Antibody Fv design against a DUF4015 domain-containing protein

The target is a DUF4015 domain-containing protein from a marine sediment metagenome: MNSPDWYSPDSIDYSSSQIIWLMPHLQDIKTGFWPPRHSEVGYSGSSKGRVINKEAKFTKPCIVAAELEVKIEKQGLDGILLEYIYSNPQNYYENVQHVANALRVPTDEIFQRMRKTLERMTQ

The starting binder, with VH and VL each numbered sequentially: VH: EVQLVESGGGLVQPGGSLRLSCAASGFTLSDYAMHWVRQAPGKGLEWVAYIRLGGSGTSYADSVKGRFTISADTSKNTAYLQMNSLRAEDTAVYYCARQDDLLMLPFDYWGQGTLVTVSS VL: DIQMTQSPSSLSASVGDRVTITCRASQSNIYTLAWYQQKPGKAPKLLIYSASTLQSGVPSRFSGSRSGTDFTLTISSLQPEDFATYYCQQLNFSSPRWTFGQGTKVEIK

Here is the predicted structure of the unmutated complex.
Amino acid sequence: MNSPDWYSPDSIDYSSSQIIWLMPHLQDIKTGFWPPRHSEVGYSGSSKGRVINKEAKFTKPCIVAAELEVKIEKQGLDGILLEYIYSNPQNYYENVQHVANALRVPTDEIFQRMRKTLERMTQ
Amino acid sequence: EVQLVESGGGLVQPGGSLRLSCAASGFTLSDYAMHWVRQAPGKGLEWVAYIRLGGSGTSYADSVKGRFTISADTSKNTAYLQMNSLRAEDTAVYYCARQDDLLMLPFDYWGQGTLVTVSS
Amino acid sequence: DIQMTQSPSSLSASVGDRVTITCRASQSNIYTLAWYQQKPGKAPKLLIYSASTLQSGVPSRFSGSRSGTDFTLTISSLQPEDFATYYCQQLNFSSPRWTFGQGTKVEIK
């Protein structure tokens, strides 16, 4: 079995995969809580520096959340739709269908909008 | 236009090794998940492995875990399947396929396939 | 794990016939389904995604539907180029994520 995706706070560069991975966790990250890794916890001892105090550990997640929220806001409605659709992976297809119904468009149009939105957010 | 071209198939003895390549054009490899799917002669499709760069990494079917390794080289826009400890039951046409996994879509583009024959 | 059972495993039909192929999921979990067509010596071709949405360039005689765990591919009026093997494929977040049905061969009667 593959492990689920996991990114350290220091590794975030807002690729499309990272943006999607962050969405279900955004509310927790806003409070300074970073999702734990299955086999290892938190920040690594790599050459990118070490968190040596408790306050620094919570500050980086909050910065990531704030930066992501700015990216979402810049997309207007499409940012709101993206956040909703990816809020819970278990509900993904239901959320896509719900948005398609609310906007009175085919689901294919929702997919194309999300792809374009993700592309814009990575720039 | 989107194209996938497999290469590297051939005849190999049991226990041998082979490396397959999947050269992609018309899209950036790191934006998609790339899959290997095989089909034994006269049989159905069997998913083998996938790679997602910048994300979850890799996944393998139980039948190939520990023997096969999927990788990619973004500078060449190419995915690879390293096959070790090959067995007769690995004989198949191997396809590479692209998936827009971020949108949970299926495999929209496939290569032509490359035949791997594992025989004494 | 989610298993996909296609039925029938093969069928014979004439040009102009209405053909129905069923794919059943072993569980009712949230998932999506794709349909592929494969002709001998060729790679599979995506026909339908999200259970019922036609891929671009696919003739409108192909349609897909879902009822619970049952997924159906229908060819409303079979054409000579439609004699092929058809596969369903499920996608979900849990492993295995990409399970194919065993295939349905559509042959000339």
């Amino acid at each position: 079995m593959n492990s689920p995706d996991w990114y350290s706070p220091d590794s975030i560069d807002y690729s499309s995969s990272q943006i999607i991975w962050l969405m279900p966790h955004l509310q927790d990250i806003k409070t300074g809580f970073w999702p734990p890794r299955h086999s290892e916890v938190g920040y690594s001892g790599s050459s990118k520096g070490r968190v040596i105090n408790k306050e620094a550990k919570f500050t980086k997640p909050c910065i990531v959340a704030a930066e992501l929220e700015v990216k979402i806001e810049k997309q207007g409605l499409d940012g709101i739709l993206l956040e909703y659709i990816y809020s819970n992976p278990q509900n993904y297809y239901e959320n896509v269908q719900h948005v398609a119904n609310a906007l009175r468009v085919p689901t294919d149009e929702i997919f194309q909008r999300m792809r374009k939105t993700l592309e814009r957010m990575t720039q | 236009e989107v194209q996938l071209v497999e290469s590297g198939g051939g005849l190999v003895q049991p226990g041998g090794s082979l490396r397959l390549s999947c050269a992609a054009s018309g899209f950036t490899l790191s934006d998609y998940a790339m899959h290997w799917v095989r089909q034994a002669p006269g049989k159905g499709l069997e998913w083998v492995a996938y790679i997602r760069l910048g994300g979850s990494g890799t996944s393998y079917a139980d039948s190939v875990k520990g023997r096969f390794t999927i990788s990619a080289d973004t500078s060449k826009n190419t995915a690879y399947l390293q096959m070790n400890s090959l067995r007769a039951e690995d004989t198949a046409v191997y396809y590479c396929a692209r998936q827009d996994d971020l949108l949970m879509l299926p495999f929209d583009y496939w290569g032509q396939g490359t035949l791997v024959t594992v025989s004494s | 794990d989610i298993q996909m059972t296609q039925s029938p495993s093969s069928l014979s039909a004439s040009v102009g016939d209405r053909v129905t192929i069923t794919c059943r999921a072993s569980q009712s979990n949230i998932y999506t389904l794709a349909w592929y067509q494969q002709k001998p010596g060729k790679a599979p071709k995506l026909l339908i995604y999200s259970a019922s949405t036609l891929q671009s360039g696919v003739p409108s005689r192909f349609s897909g539907s879902r009822s619970g765990t049952d997924f159906t591919l229908t060819i409303s009026s079979l054409q000579p180029e439609d004699f092929a093997t058809y596969y369903c494929q499920q996608l979900n977040f849990s492993s295995p994520r990409w399970t194919f049905g065993q295939g349905t061969k559509v042959e000339i009667k």

All structures and outcomes here are computational predictions, assessed at the binding interface, rather than measurements.

1. Q: VH S56->Q and G57->D replace residues with no steady target contact. How should this variant rank against the starting design?
A: Above it in predicted binding, so it becomes the working design. The pose shifts, VH Q56 rests against target M1, and VH D57 packs and hydrogen-bonds with target Y7. Engaging the target's N-terminal loop probably helps, though neither replacement can take sole credit.

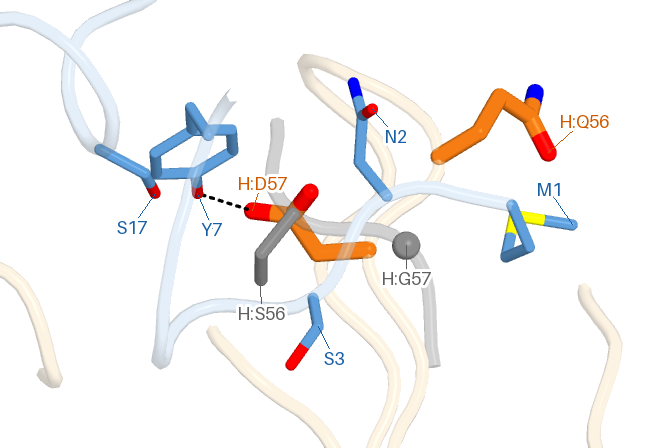
VH S56->Q and G57->D near target M1, N2 and Y7, with the old binder laid onto the new pose (old side chains gray, new orange, target blue). Here and below, any dashes link polar atoms that lie close in one sampled model; the discussion ignores those that don't recur across predictions.

2. Q: What happens with VH G54->K and M104->Y plus VL S50->F and S94->Y? VH M104 contacts target Y86, Y92 and Y93, and VL S50 touches target Y93. VH G54 and VL S94 only graze the target.
A: Predicted binding improves, and all four are carried forward. VH Y104 meets target I20, Y86 and Y92, while VL F50 spans target Y92 and Y93. VL Y94 reaches target H38, and VH K54 stays peripheral. Broad rings plausibly suit the tyrosine-rich surface.

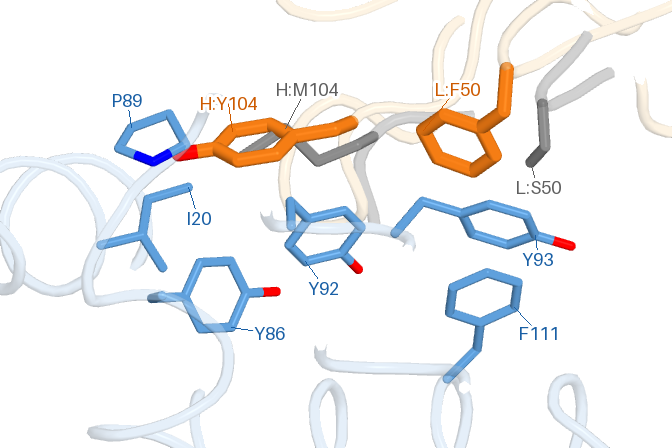
VH M104->Y and VL S50->F among target I20, Y86, Y92 and Y93.

3. Q: VL F50 covers target Y92 and Y93, and VL Y94 touches target H38. How does VL F50->S with Y94->I stack up against the working design?
A: Behind it in modelled binding, so it is dropped. VL S50 keeps only target Y93, VL I94 finds no steady partner, and VL T53 loses its hydrogen bond to target Y93. Reduced aromatic packing may be the cost.

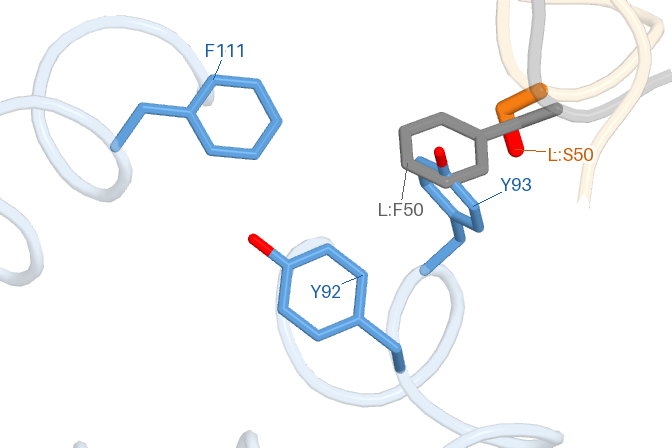
VL F50->S beside target Y92, Y93 and F111.

4. Q: Should I expect VH D100->S, D101->V and L102->A with VL F93->Y to leave binding intact? VH D100 forms a salt bridge with target R115, and VH D101 brushes target S17. VH L102 contacts target S16, S17, Y86 and L118, and VL F93 meets target P89 and Q90.
A: No, predicted binding is far worse, and the working design stands. No reliable pose emerges, so blaming the removed charge or the shortened leucine is only an inference.

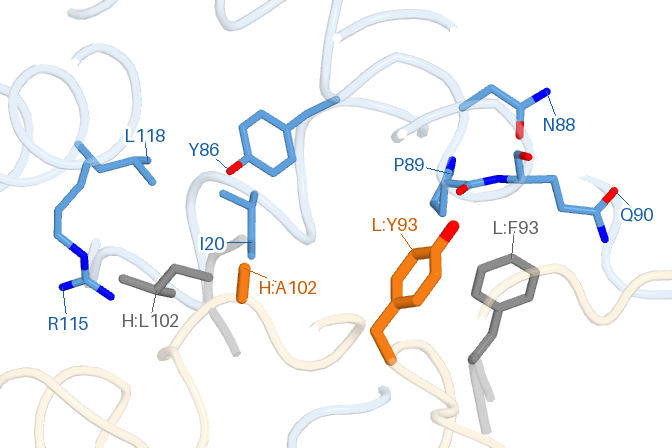
VH L102->A and VL F93->Y laid onto the earlier pose, near target Y86, P89, Q90 and L118.

5. Q: Do VH D57->I and VL F50->S reduce the binder's hold? The aspartate hydrogen-bonds to target Y7, and the phenylalanine lies against target Y92 and Y93.
A: Yes, the predicted hold is reduced, and neither is kept. VH I57 touches target S3 and P4 instead, and VL S50 again misses target Y92. Isoleucine's side chain cannot hydrogen-bond and serine offers little surface, so either could contribute.

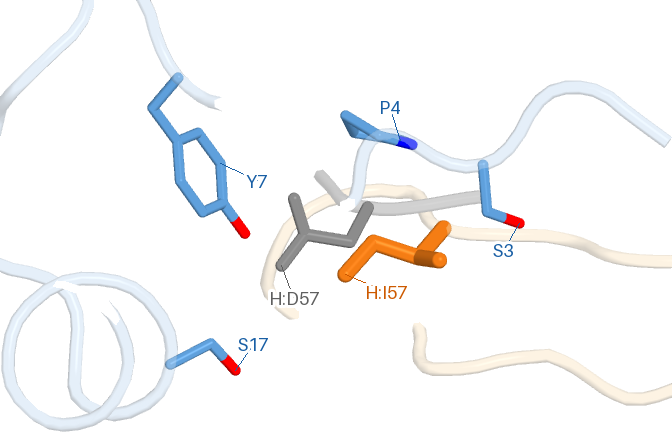
VH D57->I near target S3, P4 and Y7.

6. Q: VH T58 skims target N2 and P4, while VL F93 rests on target P89 and Q90. Where should VH T58->N with VL F93->Q rank?
A: About level in predicted binding, so the working design stays. VH N58 reaches target M1, and VL Q93 retains target P89. The ring at VL 93 may be dispensable, unless a gain and a loss cancel.

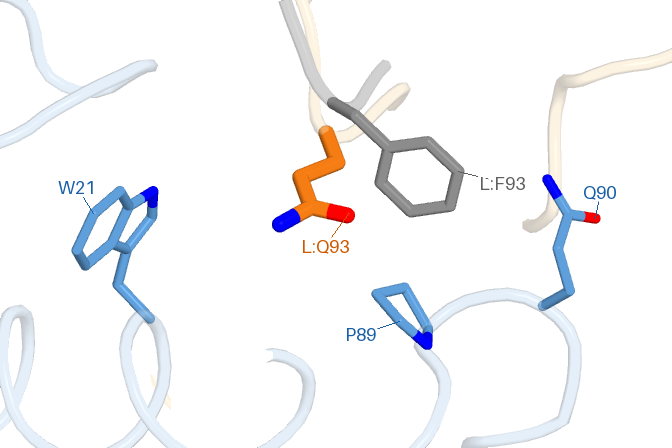
VL F93->Q near target W21, P89 and Q90.

7. Q: What happens if we go with VL Y94->N and R97->I? The tyrosine touches target H38, and the arginine lies against target P4, hydrogen-bonding to its backbone.
A: Computed binding gets much weaker, and the pair is discarded. VL N94 only grazes target D5, and VL I97 has no steady contact. The pose shifts, parting VH D57 from target Y7. The long, polar arginine may help hold the target's N-terminal loop in place.

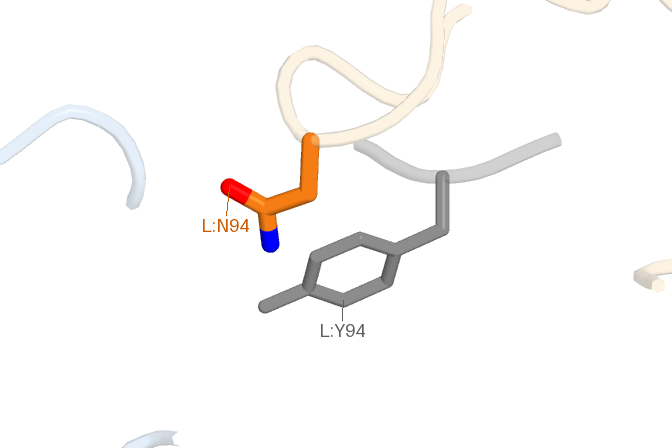
VL Y94->N, with the old binder laid onto the new pose and no target residue close enough to draw.

8. Q: How does VH L102->F with Y104->L stack up? The leucine nestles against target S16, S17 and L118, and the tyrosine against target I20, Y86 and Y92.
A: Far behind in predicted binding, so the working design is unchanged. There is no dependable pose to inspect. Both new side chains are hydrophobic, which suggests that shape also matters at one or both positions.

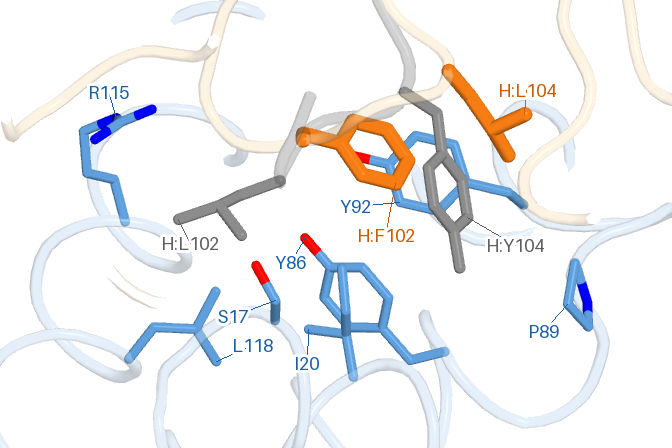
VH L102->F and Y104->L laid onto the earlier pose, among target S17, I20, Y86, Y92 and L118.

9. Q: VL T32 has no steady partner, and VL Y94 touches target H38. Should I expect VL T32->Y and Y94->S to change binding?
A: Yes, the predicted change is for the better, and this becomes the working design. VL Y32 packs against target P89 and Y92 and hydrogen-bonds to their backbones, while VL S94 merely brushes target D5. The new ring and hydroxyl are the likelier source of the gain, and the contact with target H38 appears expendable.

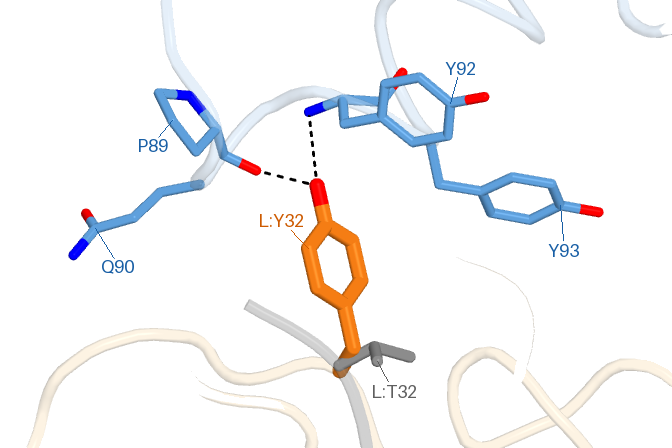
VL T32->Y beside target P89, Q90, Y92 and Y93.

10. Q: Do VH Q56->S and VL Y32->S loosen the hold? VH Q56 touches target M1 and pairs backbones with target N2, while VL Y32 engages target P89 and Y92.
A: Yes, the modelled hold weakens, and both are set aside. Neither serine makes steady contact, and the shifted pose separates VH D57 from target Y7. Serine is probably too short to stand in at these sites.

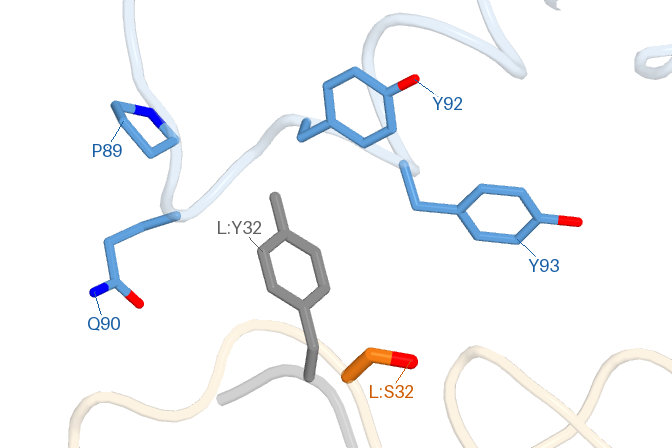
VL Y32->S beside target P89, Q90, Y92 and Y93.

11. Q: VH D57 hydrogen-bonds to target Y7, and VL N29 hardly reaches target Q90. How should VH D57->R with VL N29->D rank?
A: Far below the working design in predicted binding, so it is not adopted. VH R57 bonds to the backbone of target P4 instead, VL D29 remains marginal, and VH L102 loses target L118. A long cation may be a poor substitute for the short acid beside target Y7.

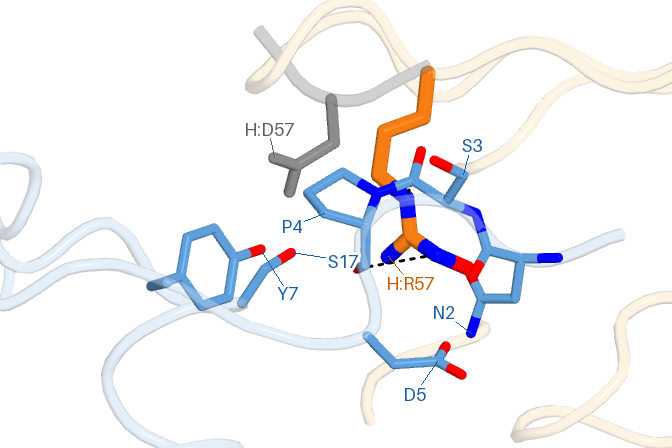
VH D57->R near target N2, P4, D5 and Y7.

12. Q: What happens with VH S59->D and VL S94->D? The first serine sits against target P4, and the second grazes target D5.
A: Predicted binding gets weaker, so both serines stay. The aspartates make only glancing contacts, and VL S95 loses its hydrogen bond to target D5. Extra negative charge near that acidic target residue may be unfavorable.

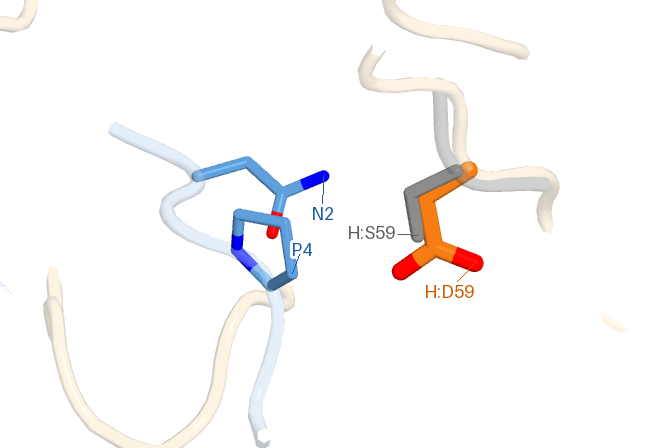
VH S59->D near target N2 and P4.

13. Q: How do VH D57->T, L102->G and L103->F with VL T53->R stack up? VH D57 engages target Y7, and VH L102 contacts target S16, S17, Y86 and L118. VH L103 meets target Y92 and F111, and VL T53 hydrogen-bonds to target Y93.
A: Far behind in computed binding, and none is retained. Without a trustworthy pose, contacts cannot explain this step, though altering both leucines may disrupt the central packing.

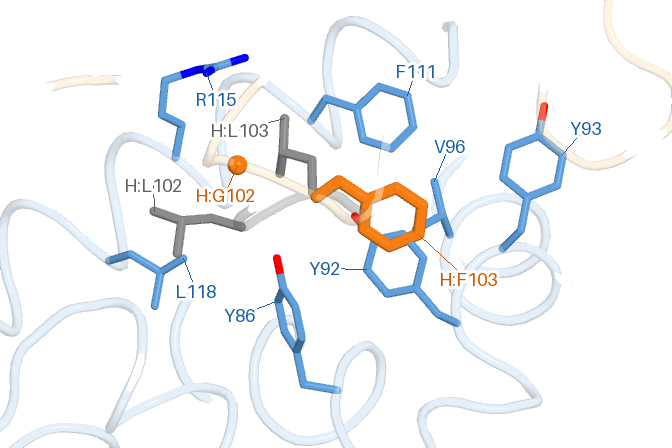
VH L103->F and L102->G laid onto the earlier pose, near target Y86, Y92, F111 and L118.

14. Q: Should I expect VH Q56->S and Y104->F with VL Y32->T and F50->S to leave binding intact? VH Q56 contacts target M1 and N2, and VH Y104 meets target I20, Y86 and Y92. The VL rings together cover target P89, Y92 and Y93.
A: No, predicted binding is far worse, and the working design stands. VH F104 keeps the tyrosine's partners, but VL T32 and S50 touch only target Y93, and VH S56 disengages. The pose shifts, and VH D57 loses target Y7. The smaller side chains seem likelier causes than the missing hydroxyl at VH 104.

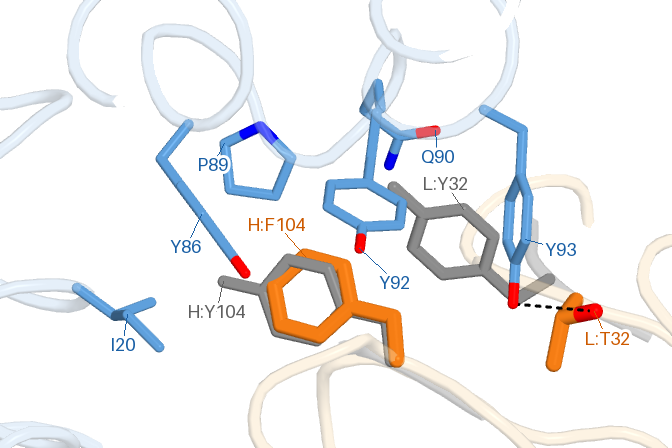
VH Y104->F and VL Y32->T among target I20, Y86, P89, Y92 and Y93.

The best design overall comes from step 9 and is predicted to bind far better than the start. It carries VH G54->K, S56->Q, G57->D and M104->Y, with VL T32->Y and S50->F.

Its sequence: VH: EVQLVESGGGLVQPGGSLRLSCAASGFTLSDYAMHWVRQAPGKGLEWVAYIRLKGQDTSYADSVKGRFTISADTSKNTAYLQMNSLRAEDTAVYYCARQDDLLYLPFDYWGQGTLVTVSS VL: DIQMTQSPSSLSASVGDRVTITCRASQSNIYYLAWYQQKPGKAPKLLIYFASTLQSGVPSRFSGSRSGTDFTLTISSLQPEDFATYYCQQLNFSSPRWTFGQGTKVEIK

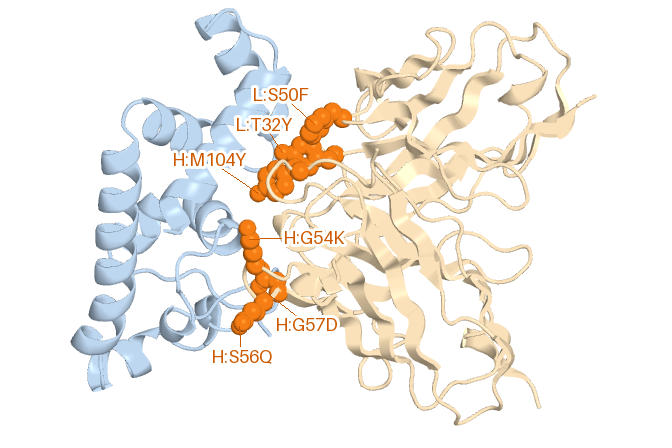
The final complex, with the target pale blue, the binder pale orange and side chains that differ from the start as orange spheres.

The predictions favor a hydrophobic center against the target's helices: leucines at VH 102, 103 and 105 and tyrosine at VH 104, with VH D100 paired to target R115. They also favor the rings of VL Y32 and F50 over target P89, Y92 and Y93. Along the target's N-terminal loop, they favor polar partners, namely VH Q56 at target M1 and N2, VH D57 at target Y7, and VL R97 at target P4 and D5. VL 93 looks more tolerant, and VL 94 needs no ring.

Because replacements always came in groups, these individual preferences are inferred. The predictions argue against resizing VH L102, shrinking the rings at VL 32 and 50, replacing VH D57 or VL R97, and adding further acids near target D5.